# Mutating a minibinder against Fumarase E

The target was Fumarase E from Gammaproteobacteria.

Target sequence: MATLTEDDVLEQLDAQDNLFSFMKTAHTILLQGIRQFLPSLFVDNDEEIVEYAVKPLLAQSGPLDDIDVALRLIYALGKMDKWLYADITHFSQFWHYLNEQDETPGFADDMTWDFISNVNSITRNAMLYDALKAMKFADFSVWSEARFSGMVKTALTLAVTTTLKELTP

Starting binder: DEEEEEKEFIIILFILIIKNYKKQSGSRRSVEKLVRILVRRFFGDDVDDDDLDELVEMFLEEVLRN

The two are predicted to dock like this:
Amino acid sequence: MATLTEDDVLEQLDAQDNLFSFMKTAHTILLQGIRQFLPSLFVDNDEEIVEYAVKPLLAQSGPLDDIDVALRLIYALGKMDKWLYADITHFSQFWHYLNEQDETPGFADDMTWDFISNVNSITRNAMLYDALKAMKFADFSVWSEARFSGMVKTALTLAVTTTLKELTP
Amino acid sequence: DEEEEEKEFIIILFILIIKNYKKQSGSRRSVEKLVRILVRRFFGDDVDDDDLDELVEMFLEEVLRN
Repeated sequence: MATLTEDDVLEQLDAQDNLFSFMKTAHTILLQGIRQFLPSLFVDNDEEIVEYAVKPLLAQSGPLDDIDVALRLIYALGKMDKWLYADITHFSQFWHYLNEQDETPGFADDMTWDFISNVNSITRNAMLYDALKAMKFADFSVWSEARFSGMVKTALTLAVTTTLKELTP
Repeated sequence: DEEEEEKEFIIILFILIIKNYKKQSGSRRSVEKLVRILVRRFFGDDVDDDDLDELVEMFLEEVLRN
């Protein structure tokens, strides 16, 4: 698999014109990021260990193909900060929730706001988060829904890129 | 008026967002891509393509000025 570039991530996420397809794409990108990080947990200087133990653990349909299992391993080994573990877990939980629904919210809907307001990479970006809150709760005659949707999409995009940067071994 | 103040606020906000992005992770190429994405997202319906390119160059000059 090709290495995820930041350009590719930005382009892939920008191409999504609704929340459902955006979160599906974000989930796939985060899975790729985790799968690229996982080999760094294991011995890489013994050909037998790599071939007969590491590769089967990392294989498709292997035990670490499940993102929840992989995340817990990374976190349990002390290789991931709590805030990052929480954010990736929240993204995965929100995607699975959306995937179970007949209809999904848009970027500007309250359910989406509830999600983004609990994403650490967004709320820790004080300038961005203050702007989002101002748009969400201030006099709405100043801001169109389209501009608020665009800012939410921007915040989610930056959350993904921040997360991927933190997953660089 | 309110429309002009909104545009001025968005311009300032974008400069700050992009500068923060550049500081944290952005290569020059990825910063340029983010600028183009944001300009099209927020101004693409208001101006033609020539004006969009001018806005992109304005943002790039400001944020790459170091």

Binding was judged from predicted interfaces, so structures and outcomes alike were computed, not measured.

## Y21W and L34I

Binder Tyr21, in helix 1, hydrogen-bonded to target Glu6 and touched Leu158, while Leu34, in helix 2, rested on target Leu10. In silico, Y21W with L34I sharply lowered affinity. The mutant could not be placed reliably on the target, leaving no contacts to explain the loss.

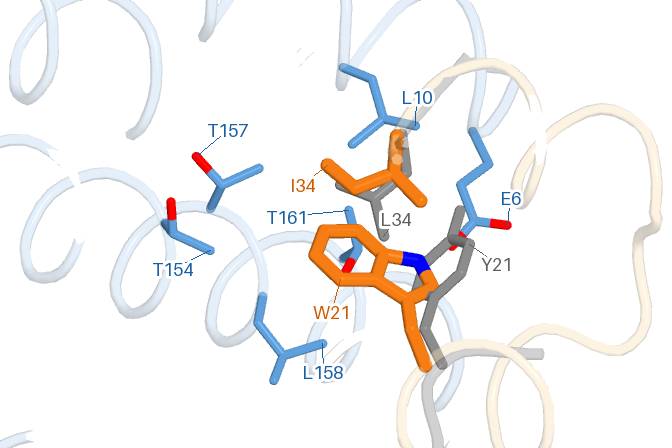
Y21W and L34I near target Glu6, Leu10 and Leu158, with old side chains gray, new ones orange and target residues blue. Throughout, dashed lines are the polar contacts of just the one model drawn; some don't hold up in repeat predictions, and the text doesn't count them.

## E6D, F9I and I17Y

In binder helix 1, Glu6 formed a salt bridge with target Arg147, Phe9 touched target Trp143, and Ile17 met target Met127. Benchmarked against the reference, still the starting design, this mutant ranked far lower for predicted binding. No dependable pose emerged. Tyrosine may have been too bulky at position 17, but its effect was not isolated.

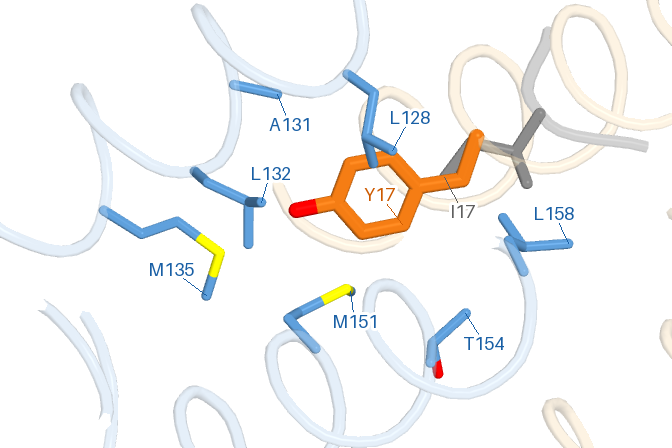
I17Y near target Leu128, Met151 and Leu158.

## L13I, S25H and F42H

Binder Leu13 lay against target Met127, Ala131 and Met151, and loop residue Ser25 hydrogen-bonded to target Glu6. Phe42, in helix 2, covered target Arg147, Gly150 and Met151. Grafting these mutations onto the reference loosened its modelled grip.

His25 kept the hydrogen bond and added target Thr161, but Ile13 retained only Ala131, and His42 also let go of Met151. Reduced packing on the methionines may have outweighed the loop's gain.

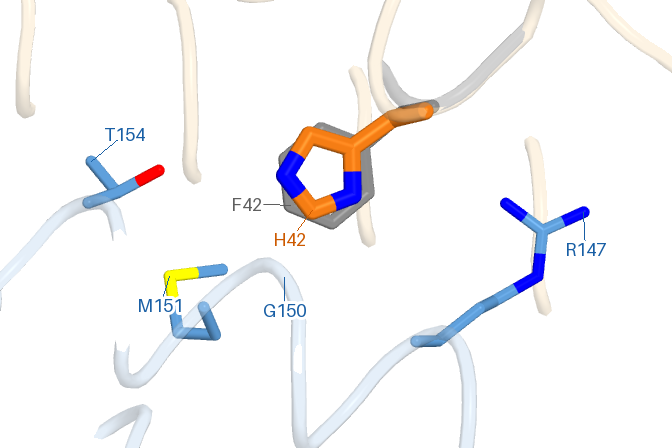
F42H beside target Arg147, Gly150 and Met151.

## L16G, S30T and F42M

Binder Leu16 touched target Met127, Ser30 met target Glu6 and Asp7, and Phe42 reached target Met151. The combination was predicted to be a setback. Thr30 kept both partners, but Gly16 hardly reached Met127 and Met42 lost Met151. Hydrophobic contact probably suffered, and glycine also tends to destabilize helices.

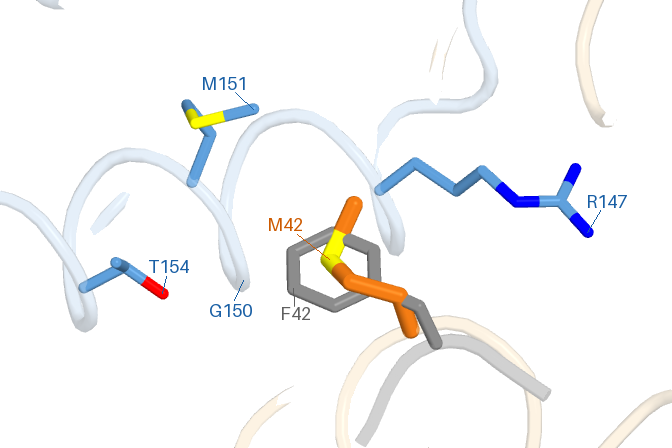
F42M beside target Arg147, Gly150 and Met151.

## E6L and L13I

Binder Glu6 contacted target Trp143 and Arg147, while Leu13 spanned target Met127, Ala131 and Met151. In silico, E6L with L13I left affinity about the same. Leu6 lay on target Val142 and Trp143, and binder Glu3 took over the Arg147 salt bridge, perhaps offsetting Ile13's loss of both methionines.

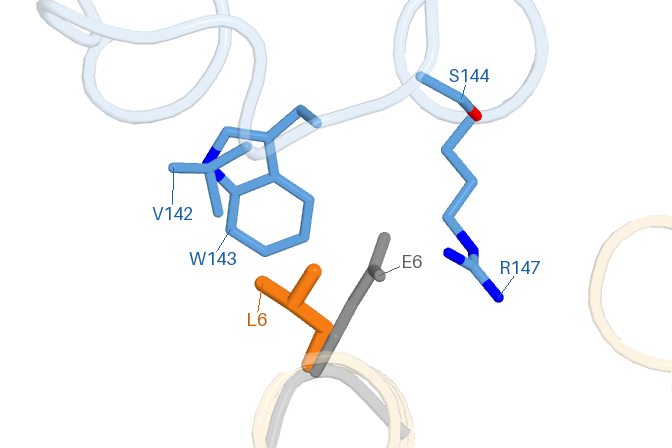
E6L near target Val142, Trp143 and Arg147.

## E6S and L13Q

These mutations put neutral, polar side chains at the same binder positions, facing target Arg147 and the methionines. Against the reference, the mutant ranked about equally for predicted binding. Ser6 kept only target Trp143, and Gln13 only Ala131, while binder Ile10 shifted from Trp143 to Met135. The contacts did not readily explain this tolerance.

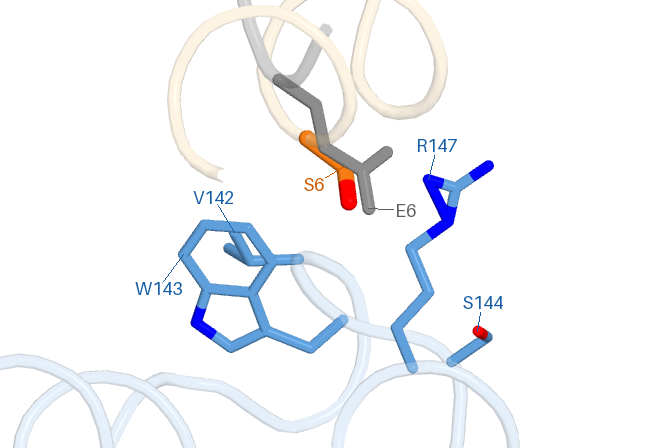
E6S near target Trp143 and Arg147.

## S25A, L38I and F42R

Binder Ser25 bonded to target Glu6, Leu38 touched target Thr154, and Phe42 lay against target Arg147. Adding the three mutations greatly weakened the reference's predicted hold, and no reliable pose was found. Alanine lacks serine's hydroxyl, and Arg42 might have repelled Arg147, though neither cause was isolated.

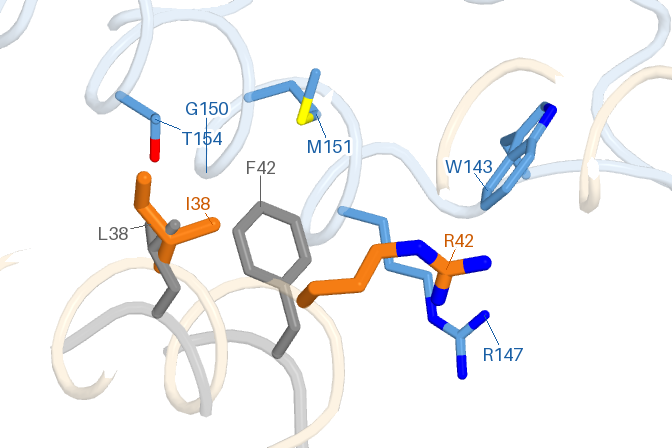
F42R and L38I near target Arg147 and Thr154.

## I10L and I17L

In binder helix 1, Ile10 touched target Trp143 and Arg147, and Ile17 touched target Met127. The pair was likely an improvement, and this mutant became the reference.

Leu10 kept both partners, while Leu17 moved to target Leu128. Binder Gln24 and Ser30 gained hydrogen bonds to target Thr162 and Glu6, respectively, and binder Tyr21 traded Glu6 and Leu158 for Thr161. Leucine branches farther from the backbone and favors helices more than isoleucine, which may have let the helix settle differently.

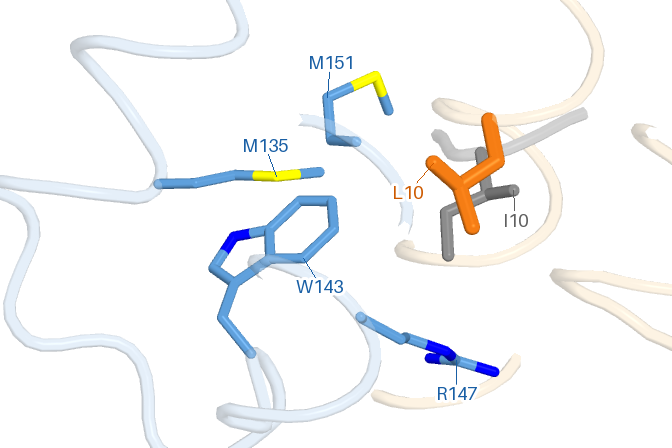
I10L among target Met135, Trp143 and Arg147.

## I37V, D46V and D50A

In binder helix 2, Ile37 touched target Leu10 and Asp14, and Asp46 paired with target Arg147. Asp50, in helix 3, had no lasting target contact. In silico, these mutations lowered affinity greatly. The shorter Val37 lost Leu10 and the uncharged Val46 lost the salt bridge, and either could have mattered.

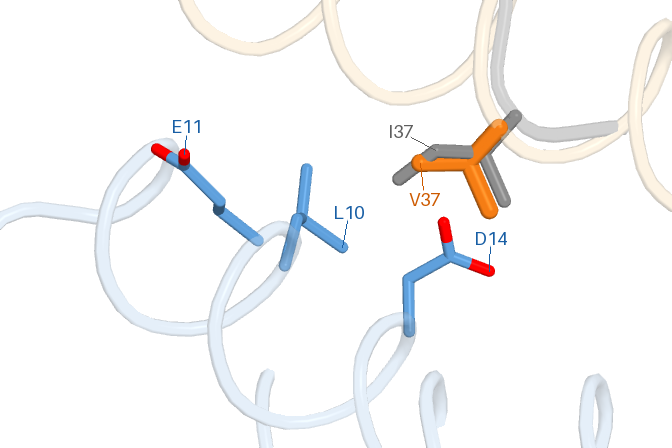
I37V beside target Leu10 and Asp14.

## E2K and S27N

Binder Glu2 only grazed target Ser141, as loop residue Ser27 did target Glu6. Benchmarked against the reference, the mutant ranked about level for computed binding. Both new side chains stayed peripheral, which probably limited their effect. Binder Asp46 lost its salt bridge, suggesting that this pairing was not essential.

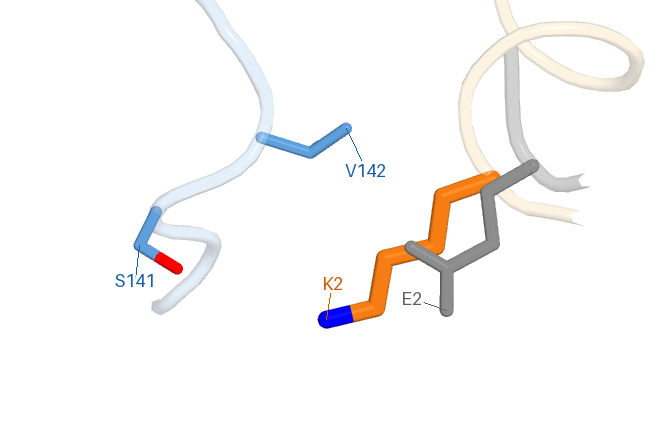
E2K near target Ser141 and Val142.

## S25H, K33V and F42H

Binder Ser25 now just brushed target Glu6 and Lys165. Lys33, in helix 2, touched target Asp7 and Leu10 and paired with Glu11, while Phe42 still covered target Arg147, Gly150 and Met151. Grafting on these mutations improved the modelled grip, and all three were carried forward.

His25 hydrogen-bonded to target Glu6 and leaned on Thr161 and Lys165. Val33 kept the packing without the salt bridge. His42 made a backbone hydrogen bond with target Arg147 and also bonded to Thr154. Histidine can both pack and hydrogen-bond, which plausibly suited these partly polar sites. Both histidines had appeared in a poorer mutant with L13I, so the accompanying residues apparently mattered.

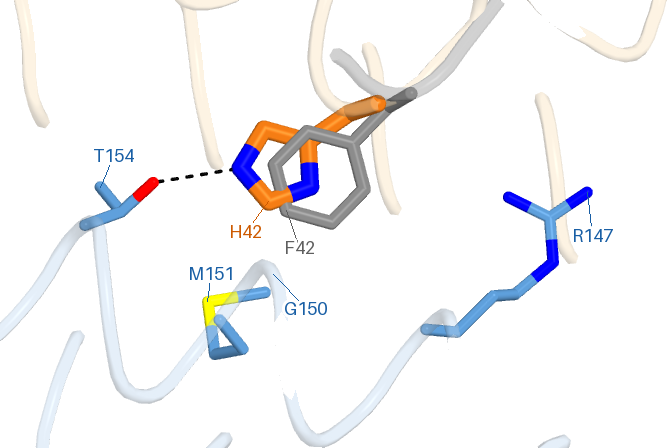
F42H beside target Arg147, Gly150 and Thr154.

## E6L, F14L and N20Q

Along binder helix 1, Glu6 touched target Trp143, Phe14 met target Met151, and Asn20 scarcely reached target Asn125. The trio was a predicted improvement and became the reference.

Leu6 covered target Val142 and Trp143, while Gln20 hydrogen-bonded to Asn125 and touched Met127. Leu14 largely withdrew from Met151, but binder His42 now reached it, and Leu17 gained target Leu158. Glutamine's extra length and the broader hydrophobic packing may both have helped.

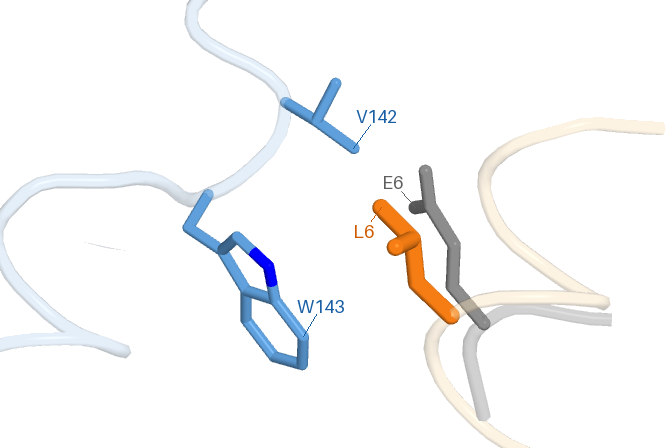
E6L beside target Val142 and Trp143.

## I37Y, L38V and D46K

Binder Ile37 rested on target Leu10 and Asp14, Leu38 met target Thr154, and Asp46 paired with target Arg147. In silico, the mutations cut affinity steeply, leaving no trustworthy pose. Crowding by tyrosine, valine's shorter reach and repulsion between lysine and Arg147 were all possible causes.

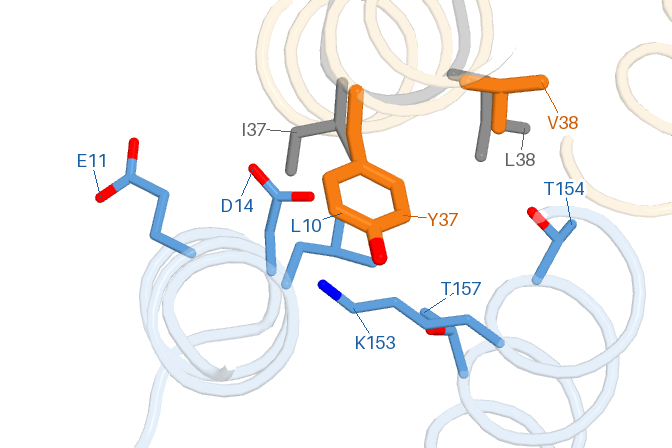
I37Y and L38V laid onto the reference's pose, near target Leu10, Asp14 and Thr154.

## L10P and H42N

Binder Leu10 touched target Trp143, while His42 engaged target Arg147, Gly150, Met151 and Thr154. Compared with the reference, this mutant ranked lower for predicted binding. Pro10 kept Trp143, but Asn42 lost the hydrogen bonds and most packing. Asparagine was perhaps too small, and proline may have distorted helix 1.

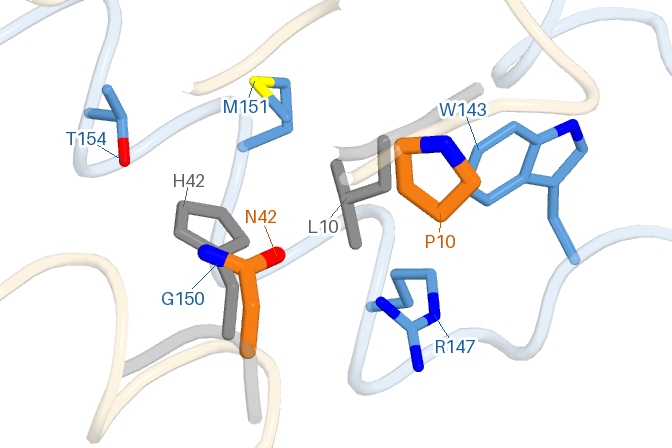
H42N and L10P near target Trp143, Arg147 and Met151.

## K22Y and E54K

Neither binder Lys22, in helix 1, nor Glu54, in helix 3, consistently touched the target. Grafting K22Y and E54K onto the reference left its predicted grip essentially unchanged, probably because the replacements also made no lasting contact.

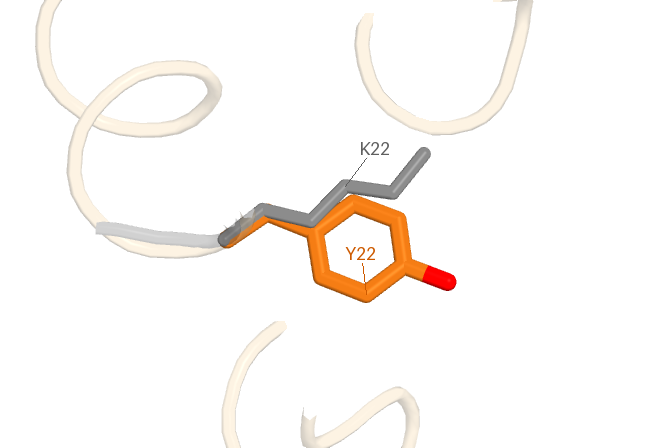
K22Y, with no target residue close enough to draw.

## L6V and S27K

Binder Leu6 lay on target Val142 and Trp143, and Ser27 skimmed target Glu6. The pair was likely a wash. Val6 kept both partners and added Arg147, while Lys27 stayed marginal, so a smaller hydrophobic residue seemed sufficient at position 6.

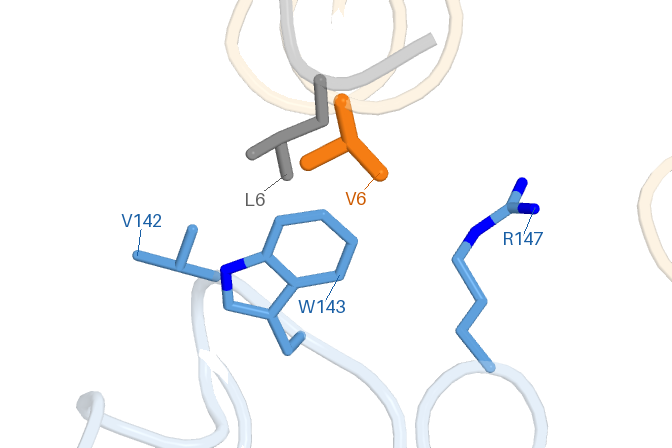
L6V beside target Val142, Trp143 and Arg147.

## I15V, S27N and S30A

Binder Ile15 had no stable target contact, Ser27 grazed target Glu6, and Ser30 hydrogen-bonded to target Glu6 and Asp7. In silico, these mutations hardly altered affinity. Val15 stayed uninvolved and Ala30 lost both bonds, but Asn27 gained one to Glu6, possibly compensating.

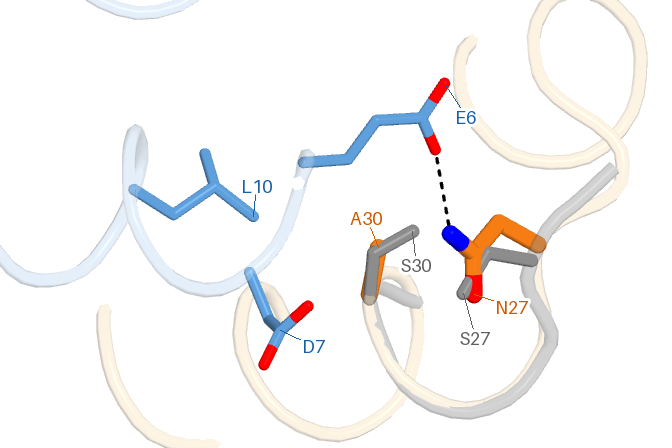
S30A and S27N near target Glu6 and Asp7.

## The resulting design

The best design combined E6L, I10L, F14L, I17L, N20Q, S25H, K33V and F42H, and ranked far above the start for predicted binding.

Final binder: DEEEELKEFLIILLILLIKQYKKQHGSRRSVEVLVRILVRRHFGDDVDDDDLDELVEMFLEEVLRN

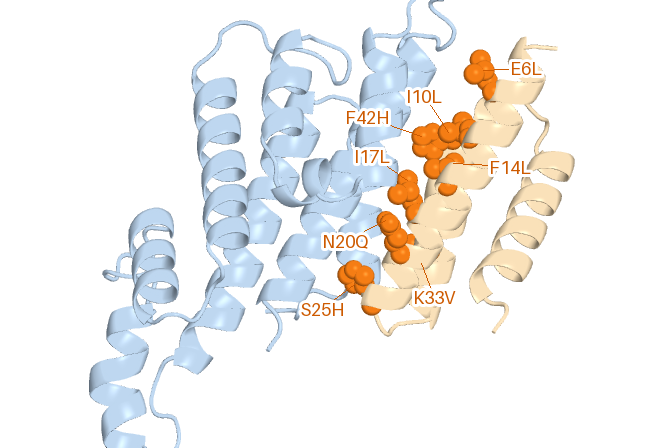
The final complex, with the target pale blue, the binder pale orange and mutated side chains as orange spheres.

## What Fumarase E wants from a binder

Along binder helix 1, the predictions favored hydrophobic side chains: Leu6, Phe9 and Leu10 around target Trp143, and Leu13, Leu16 and Leu17 across target Met127, Leu128, Met151 and Leu158. Positions 6 and 13 tolerated some variety. In helix 2, aliphatic residues at 33, 34 and 37 covered target Leu10, Leu38 met target Thr154, and Arg41 and Asp46 complemented target Asp14 and Arg147.

The favored polar residues were glutamines at binder positions 20 and 24, reaching target Asn125 and Thr162, and histidines at 25 and 42, bonding to target Glu6 and Thr154.

The predictions disfavored combinations that put larger aromatics at binder positions 17, 21 or 37, glycine or proline in helix 1, or positive charge at 42 or 46, near target Arg147. Mutants that replaced Leu34, Ile37 or Leu38 also fared poorly. Because the mutations came in groups, each individual preference remains an inference.